# Designing a nanobody against PqqD

The target is coenzyme PQQ synthesis protein D (PqqD) from Lachnospiraceae: MKKKTNKDQQENYLERKPKRHEAIAWAKDEKGIVTLDIENTGFFNRLAQKFFHKPKVTHIHLDEMGSFVWPIMDGEKDIIAIGKEVEEQFGEKANPLYERLAKFFQVLDSYHFITWN

The starting nanobody, numbered sequentially along its chain, is: QVQLQESGGGLVQAGDSLRLSCAASGRTFSINAMGWFRQAPGKEREFVAGIYWSDGSTHYADFVKGRFTISRDNVKNTVYLQMNSLKPEDTAVYYCAASNDFIRIFYPEDISYWGQGTQVTVSS

A model of the two together, with the target as the first chain:
């Protein structure tokens, strides 16, 4: 076959190694919830479109699974390895696991919240 | 791009029921949370109810739990808010909201996409 199928393309994507973008400040609270602090500049402008009067910093609160995933994106683990950790922690609640993770990383990539190693 | 379209608002009397609908269209594959916020005149937009697509779990603001029920139709990419026992203090513009997967839906800052809003007016 001269071109990859959708399944082959998804599997190759899952071998990529996401890393948090260095410019994004973040913190985890005592309940384990990660908040991202996104500057409302041209680089991250897509998020600024959703706020009237566009404050200087947008605070994005990740859910329980997002809060688990964000800190472990270190540029060394691929998405498959990340997914195994998510499955261990959340079980069936994470299903369909790799479809959801791939979509999440595509969104993060589109907003420039992550880079790839 | 995701577009959200609300319907079902209107003028009702205290104690009546009303059902809001919100249809999502466009590139909806990244959405795992949809729900409703409301904004009364002179007040900030506040969370009402949310539903997660992946597991169907639901969340309600304390002030509406027990009176309102959120539900979904996965095939139509549509969420519904059934509002029973309406009170004059429920009068507000109700906004459909969608959040990308792994992001909370409880705060306006978390919301990726907003509808244009539908007015609900509850007279005494």
């Amino acid at each position: 076959m001269k071109k990859k199928t959708n399944k082959d393309q998804q599997e190759n994507y899952l071998e990529r190694k996401p890393k948090r973008h260095e410019a994004i400040a973040w913190a985890k609270d005592e309940k384990g919830i990660v908040t991202l602090d996104i500057e409302n500049t041209g680089f991250f402008n897509r998020l600024a479109q959703k706020f009237f009067h566009k404050p200087k910093v947008t605070h994005i609160h990740l859910d329980e699974m997002g809060s688990f995933v964000w800190p472990i994106m270190d540029g060394e683990k691929d998405i498959i390895a990340i997914g195994k950790e998510v499955e261990e922690q959340f079980g069936e609640k994470a299903n369909p696991l790799y479809e959801r993770l791939a979509k999440f990383f595509q969104v993060l990539d589109s907003y420039h919240f992550i880079t790839w190693n | 791009q995701v577009q959200l379209q609300e319907s079902g608002g209107g003028l009702v009397q205290a104690g009546d029921s009303l059902r809001l609908s919100c249809a999502a269209s466009g590139r909806t594959f990244s959405i795992n949370a949809m729900g409703w916020f409301r904004q009364a005149p002179g007040k900030e937009r506040e969370f009402v109810a949310g539903i997660y697509w992946s597991d169907g779990s639901t969340h309600y603001a304390d002030f509406v739990k027990g009176r309102f029920t959120i539900s979904r139709d996965n095939v139509k990419n549509t969420v519904y808010l059934q509002m029973n026992s309406l009170k004059p203090e429920d009068t507000a513009v109700y906004y459909c909201a969608a959040s990308n997967d792994f992001i909370r839906i409880f705060y306006p800052e978390d919301i990726s996409y907003w509808g244009q809003g539908t007015q609900v007016t509850v007279s005494s």

All structures and effects on binding described here are computed, and none has been tested by experiment.

## 1. S54I and S112R

With S54I in CDR2 and S112R in CDR3, the mutant ranks lower than the starting design, which remains the reference. Ile54 rests against the target's Arg100, which serine only grazed, and Arg112 gains a faint contact with the target's Tyr111. Meanwhile, the binder's Asn100 leaves the target's Val107, a loss that may outweigh these gains.

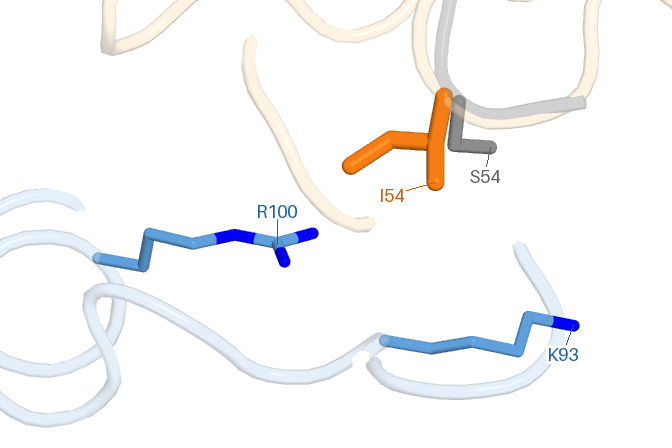
S54I near target Lys93 and Arg100, with the old binder overlaid on the new pose and, as in all close-ups, the old side chain gray, the new orange and target residues blue. These views use one predicted model apiece and draw its polar contacts as dashes; a bond that most other predictions lack is treated as absent in the text.

## 2. D101F and F102Y

The CDR3 swaps D101F and F102Y are predicted to impair binding. In the reference, Asp101 forms a salt bridge with the target's Arg100, while Phe102 nestles among its Met65, Gly66, Arg100, Leu101 and Phe104. The mutant cannot be placed reliably. A hydroxyl may suit that largely nonpolar pocket poorly, but either swap could be responsible.

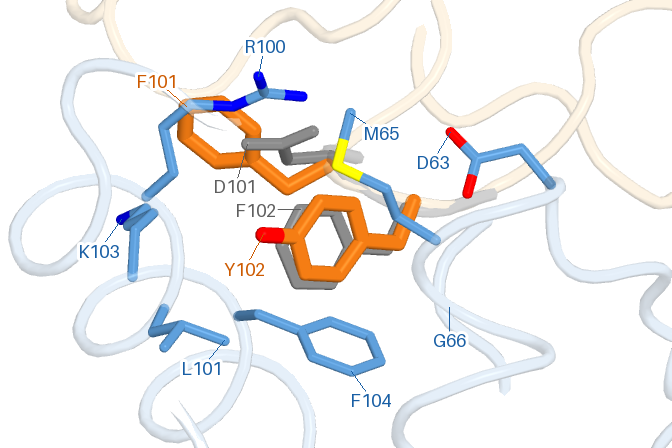
D101F and F102Y with target Asp63, Met65, Gly66, Arg100, Leu101 and Phe104.

## 3. D101P

D101P is predicted to be highly advantageous and enters the reference. Aspartate paired with the target's Arg100 but also sat near its negatively charged Asp63. Proline removes that repulsion, lies against target Arg100 and Lys103, and may stiffen CDR3.

The binder's Asn32 now hydrogen-bonds to target Asp63 and Arg100, its Phe29 moves from target Lys103 to Glu99, and its Ile103 leaves target Ile60. Giving up a salt bridge can apparently pay when the acid has another acid beside it.

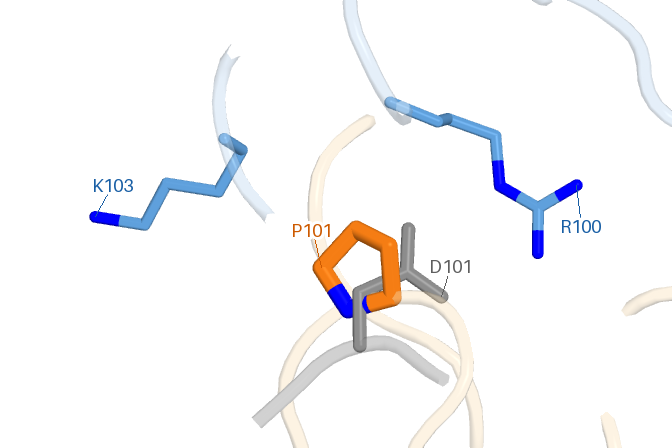
D101P beside target Arg100 and Lys103.

## 4. P101A and R104H

Combining P101A and R104H in CDR3 is expected to hurt greatly. Ala101 only brushes the target's Arg100 and Phe104, and the binder's Phe29 loses target Glu99. His104 keeps arginine's contacts with target Ile33, His61, Leu62 and Asp63, and adds a hydrogen bond to the Leu62 backbone. Losing proline's fit is therefore the likelier cause, though the swaps are not separated.

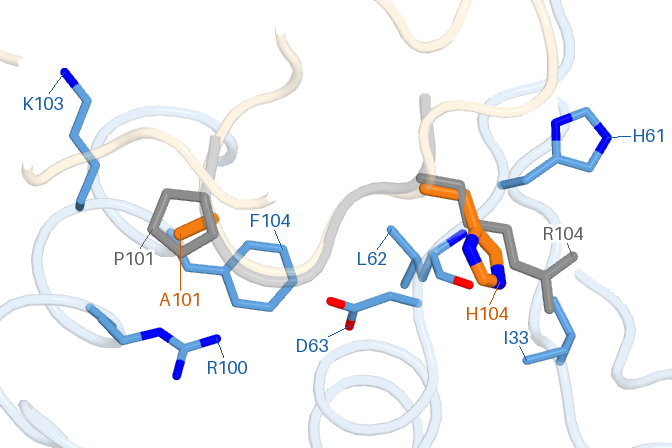
P101A and R104H with target Ile33, His61, Leu62, Asp63, Arg100 and Phe104.

## 5. S54N and D110I

The mutant carrying S54N in CDR2 and D110I in CDR3 ranks lower. Asn54, like serine, makes only glancing contacts. Asp110 hydrogen-bonded to both the side chain and backbone of the target's His61, whereas isoleucine can only lean on neighboring Ile60. A new hydrogen bond from binder Tyr113 to target Lys103 does not seem to compensate.

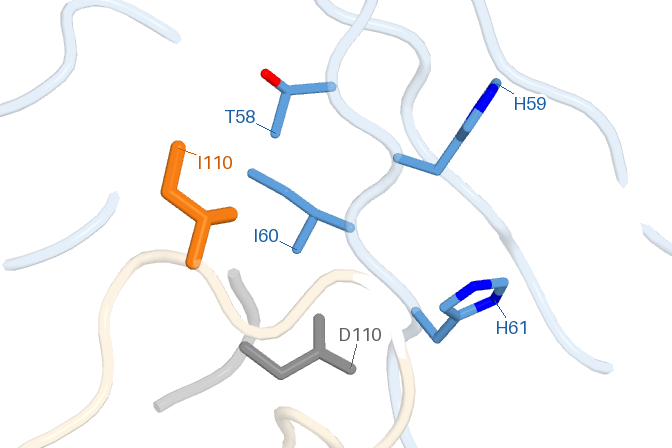
D110I beside target Thr58, His59, Ile60 and His61.

## 6. N100M

N100M, in CDR3, is predicted to be damaging. Asparagine touches Val107 on a target helix, and the longer methionine keeps that contact while also reaching Lys103. The contacts alone do not explain the decline.

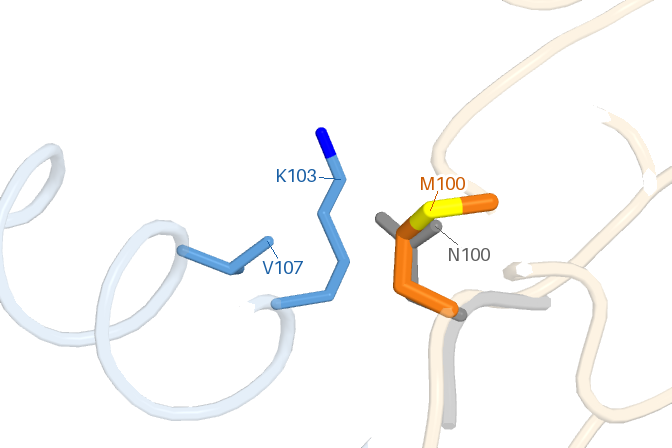
N100M beside target Lys103 and Val107.

## 7. N100Y

Binding is also predicted to suffer with N100Y. Like methionine, tyrosine spans the target's Lys103 and Val107, where asparagine meets only Val107. Together these mutants suggest that extra bulk fits this spot poorly, even when it covers more target surface.

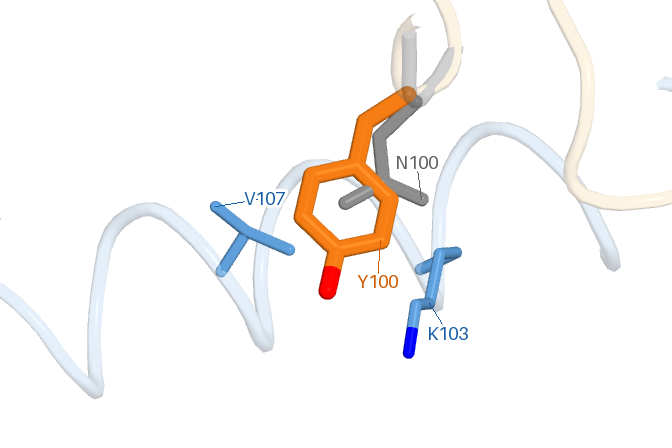
N100Y beside target Lys103 and Val107.

## 8. P101I

P101I ranks below the reference. Isoleucine retains proline's contacts with target Arg100 and Lys103 and adds Phe104, while binder Phe102 and Ile103 settle against target Asp63 and Ile60, respectively. However, the binder's Asn32 loses its hydrogen bond to Arg100. A side chain branched close to the backbone may shape the loop less favorably than proline's ring.

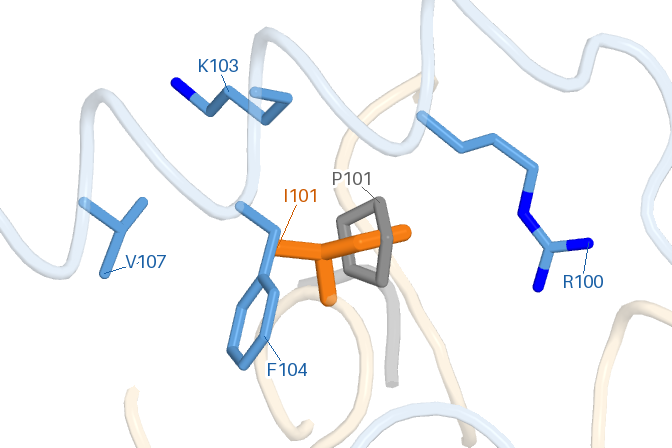
P101I among target Arg100, Lys103, Phe104 and Val107.

## 9. S54D and R104L

Together, S54D in CDR2 and R104L in CDR3 are predicted to impair binding severely. The binder shifts its pose, and Asp54 forms a salt bridge with target Lys103, where serine had skimmed Lys93. Leu104 loses arginine's backbone hydrogen bond to target His61 and makes only fleeting contacts elsewhere. Leaving that strand probably costs more than the salt bridge returns, although either swap could drive the shift.

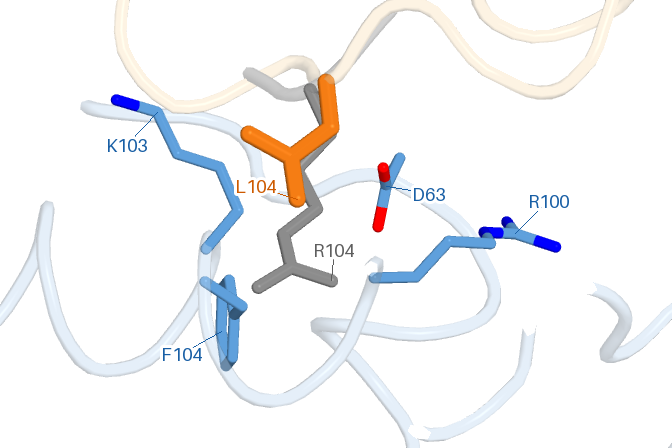
R104L with target Asp63, Arg100, Lys103 and Phe104, the old binder overlaid on the new pose.

## 10. Y107F and Y113F

The paired CDR3 swaps Y107F and Y113F are expected to hurt. Each removes a hydroxyl. Phe107 still lies against the target's His61, while Phe113 loses tyrosine's light touch on target Lys103. So small a change in contacts offers no clear explanation.

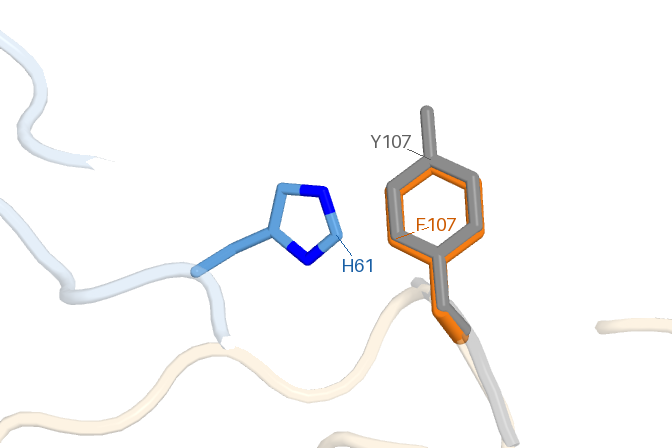
Y107F beside target His61.

## 11. N100G

N100G ranks far lower than the reference. Without a side chain, glycine loses asparagine's contact with the target's Val107, and it may also loosen CDR3. Since larger residues fare poorly too, this position seems to need a side chain of modest size.

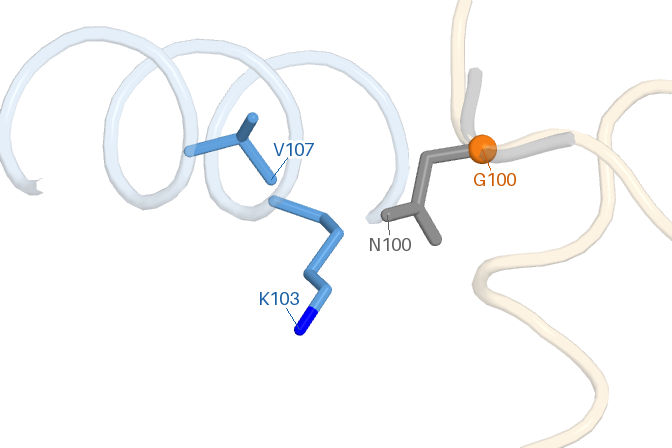
N100G near target Lys103 and Val107.

## 12. R104S and Y107N

R104S and Y107N, both in CDR3, are predicted to improve binding, and they join D101P in the reference. Ser104 gives up arginine's contacts with target Ile33, Leu62 and Asp63, but keeps the backbone pairing with His61 and adds a hydrogen bond to that residue's backbone. Asn107 hydrogen-bonds to His61, which tyrosine simply leaned against.

Nearby, binder Glu109 gains hydrogen bonds to target Thr58 and the His59 backbone, and binder Ile103 meets target Phe104. Small polar residues may let the loop fit this strand more closely, but neither swap can be credited alone.

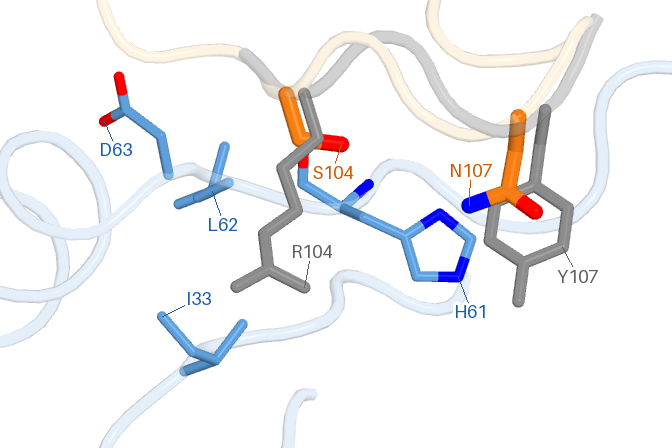
R104S and Y107N with target Ile33, His61, Leu62 and Asp63.

## 13. N100G

In the updated reference, N100G is again predicted to be very damaging. The contact with target Val107 disappears, and binder Phe29, Ser54 and Pro101 lose target Glu99, Lys93 and Arg100, respectively. Pro101 picks up target Phe104, but the binder's Arg27 approaches the like-charged target Lys103. These scattered changes suggest that Asn100 helps position the loops.

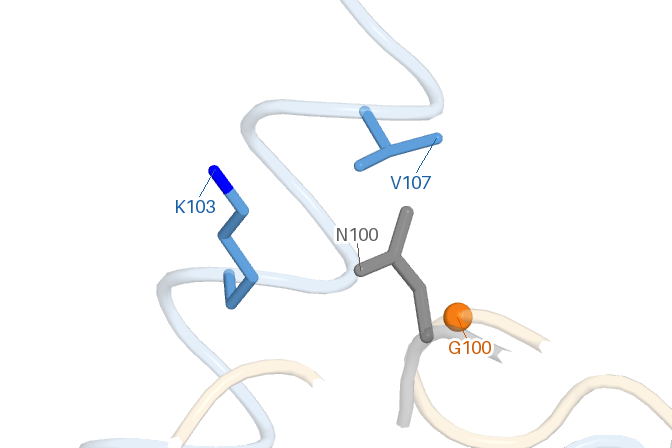
N100G near target Lys103 and Val107.

## 14. N32D and Y113M

A mutant with N32D in CDR1 and Y113M in CDR3 ranks much lower. Asn32 hydrogen-bonded to both Asp63 and Arg100 of the target. Aspartate forms a salt bridge with Arg100 but brings negative charge close to Asp63, plausibly recreating the conflict seen with Asp101. Met113 loses a slight contact with target Lys103, and binder Ser104 and Glu109 lose hydrogen bonds as well.

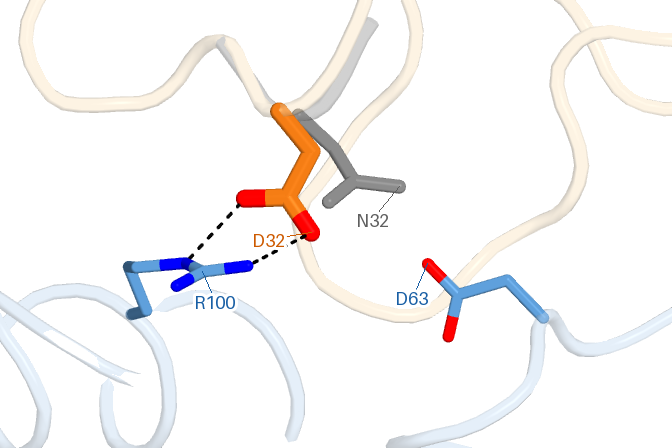
N32D beside target Asp63 and Arg100.

## 15. P101D and D110L

P101D with D110L is expected to hurt badly. The modeling finds no dependable arrangement for this complex, so its contacts are unknown. The first swap undoes the favorable proline, and the second removes the carboxylate that hydrogen-bonds to target His61. Both could contribute.

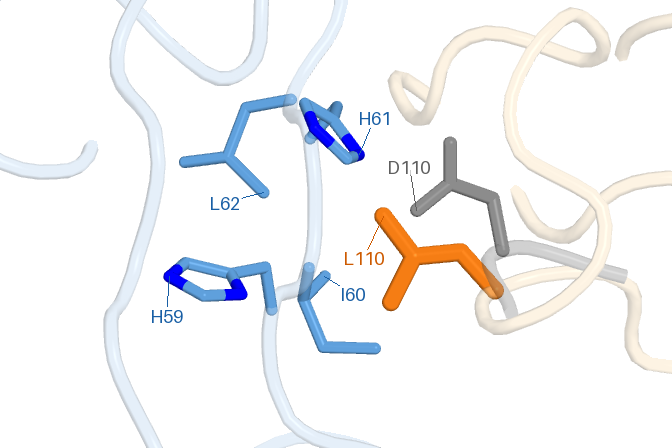
D110L with target His59, Ile60, His61 and Leu62, the mutant overlaid on the reference pose.

## 16. I103N

The single CDR3 swap I103N is predicted to impair binding sharply. Isoleucine sits against the target's Phe104, whereas the asparagine mutant has no trustworthy pose. A polar amide is probably a poor substitute for hydrocarbon beside this aromatic ring.

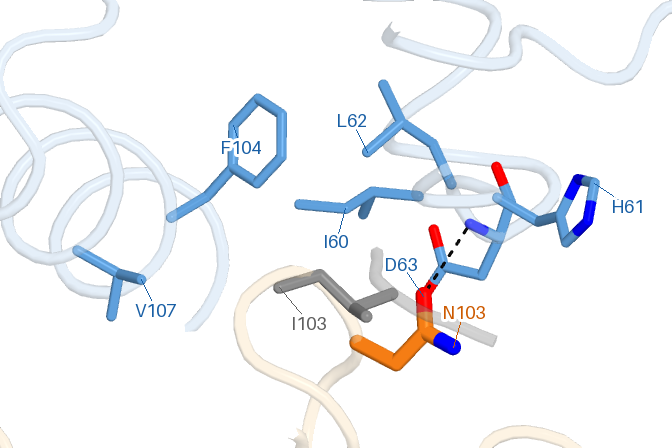
I103N among target Ile60, His61, Leu62, Phe104 and Val107.

## 17. D110Y

D110Y ranks well below the reference. Tyrosine lies against the target's Ile60, Tyr111 and Phe113 but abandons aspartate's hydrogen bonds to His61. Binder Asn107 also loses His61, and binder Glu109 loses its hydrogen bond to target Thr58, although Ser104 and Asn107 find new partners on the target's backbone. This isolated swap suggests that Asp110 organizes a polar network that hydrophobic contact cannot replace.

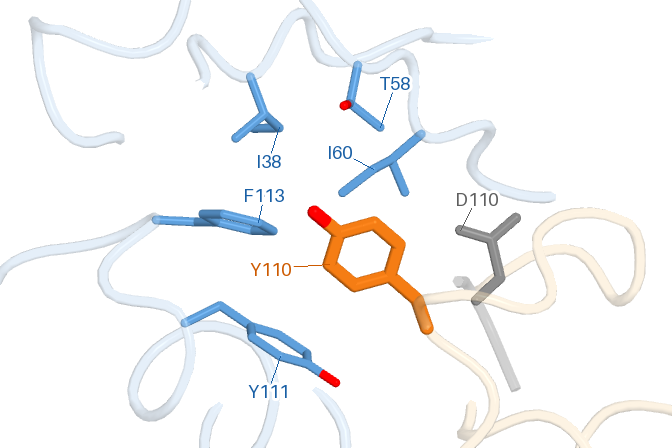
D110Y with target Thr58, Ile60, Tyr111 and Phe113, the old binder overlaid on the new pose.

## 18. P101M and N107Y

P101M and N107Y are predicted to be tolerated together, ranking about level with the reference, which stays unchanged. Met101 keeps proline's contacts with target Arg100 and Lys103 and adds Phe104. Tyr107 touches target His61 without asparagine's hydrogen bond. Binder Asn32 loses its bond to target Arg100, and Ser54 and Asp55 lose their links to target Lys93. Neither Pro101 nor Asn107 appears indispensable, though the swaps may offset each other.

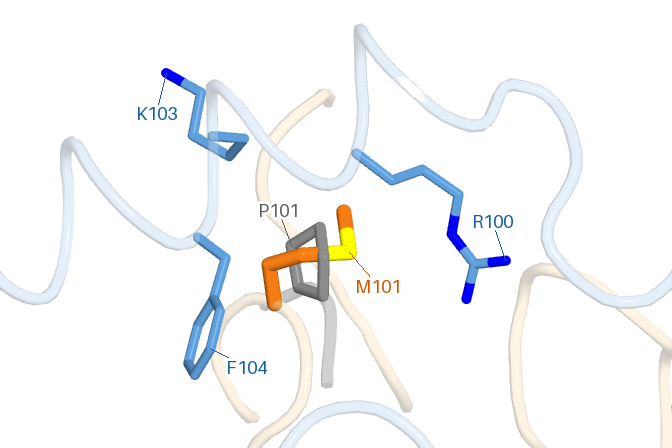
P101M beside target Arg100, Lys103 and Phe104.

## The best design and what the target wants

The best design carries D101P, R104S and Y107N. It ranks far higher than the start, and its interface is predicted with confidence.

Its sequence is: QVQLQESGGGLVQAGDSLRLSCAASGRTFSINAMGWFRQAPGKEREFVAGIYWSDGSTHYADFVKGRFTISRDNVKNTVYLQMNSLKPEDTAVYYCAASNPFISIFNPEDISYWGQGTQVTVSS

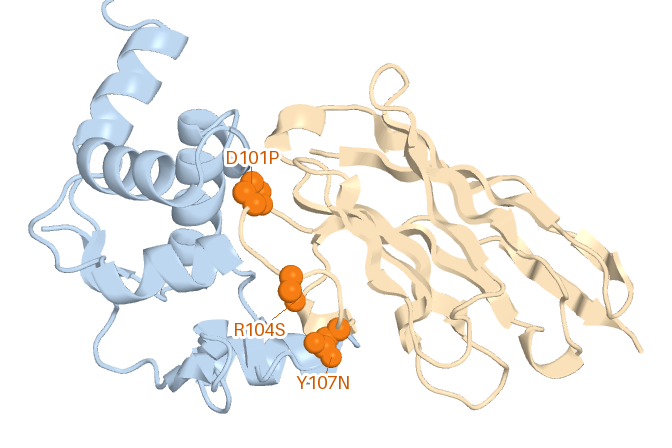
The final complex, with the target pale blue, the binder pale orange and side chains that differ from the start shown as orange spheres.

The predictions favor a CDR3 that meets the target's helices with nonpolar groups. Binder Phe102 fills the pocket around target Met65, Leu101 and Phe104 while its backbone bonds to Asp63, and binder Ile103 supplies hydrophobic contact with Phe104. Proline is favored at position 101, with methionine a possible alternative alongside Tyr107. At position 100, asparagine outranks both glycine and the bulkier residues tried.

Along the target strand containing His61, the predictions favor hydrogen bonding. Binder Ser104 and Asn107 do well as a pair, Glu109 engages target Thr58 and His59, and Asp110 appears especially important for holding His61. In CDR1, neutral Asn32 can link target Asp63 and Arg100.

The models argue against acids beside target Asp63, a polar replacement for binder Ile103, hydrophobic replacements for binder Asp110, and swaps that break the backbone pairing with target His61. Added contact surface or a new salt bridge is not, by itself, enough to improve predicted binding.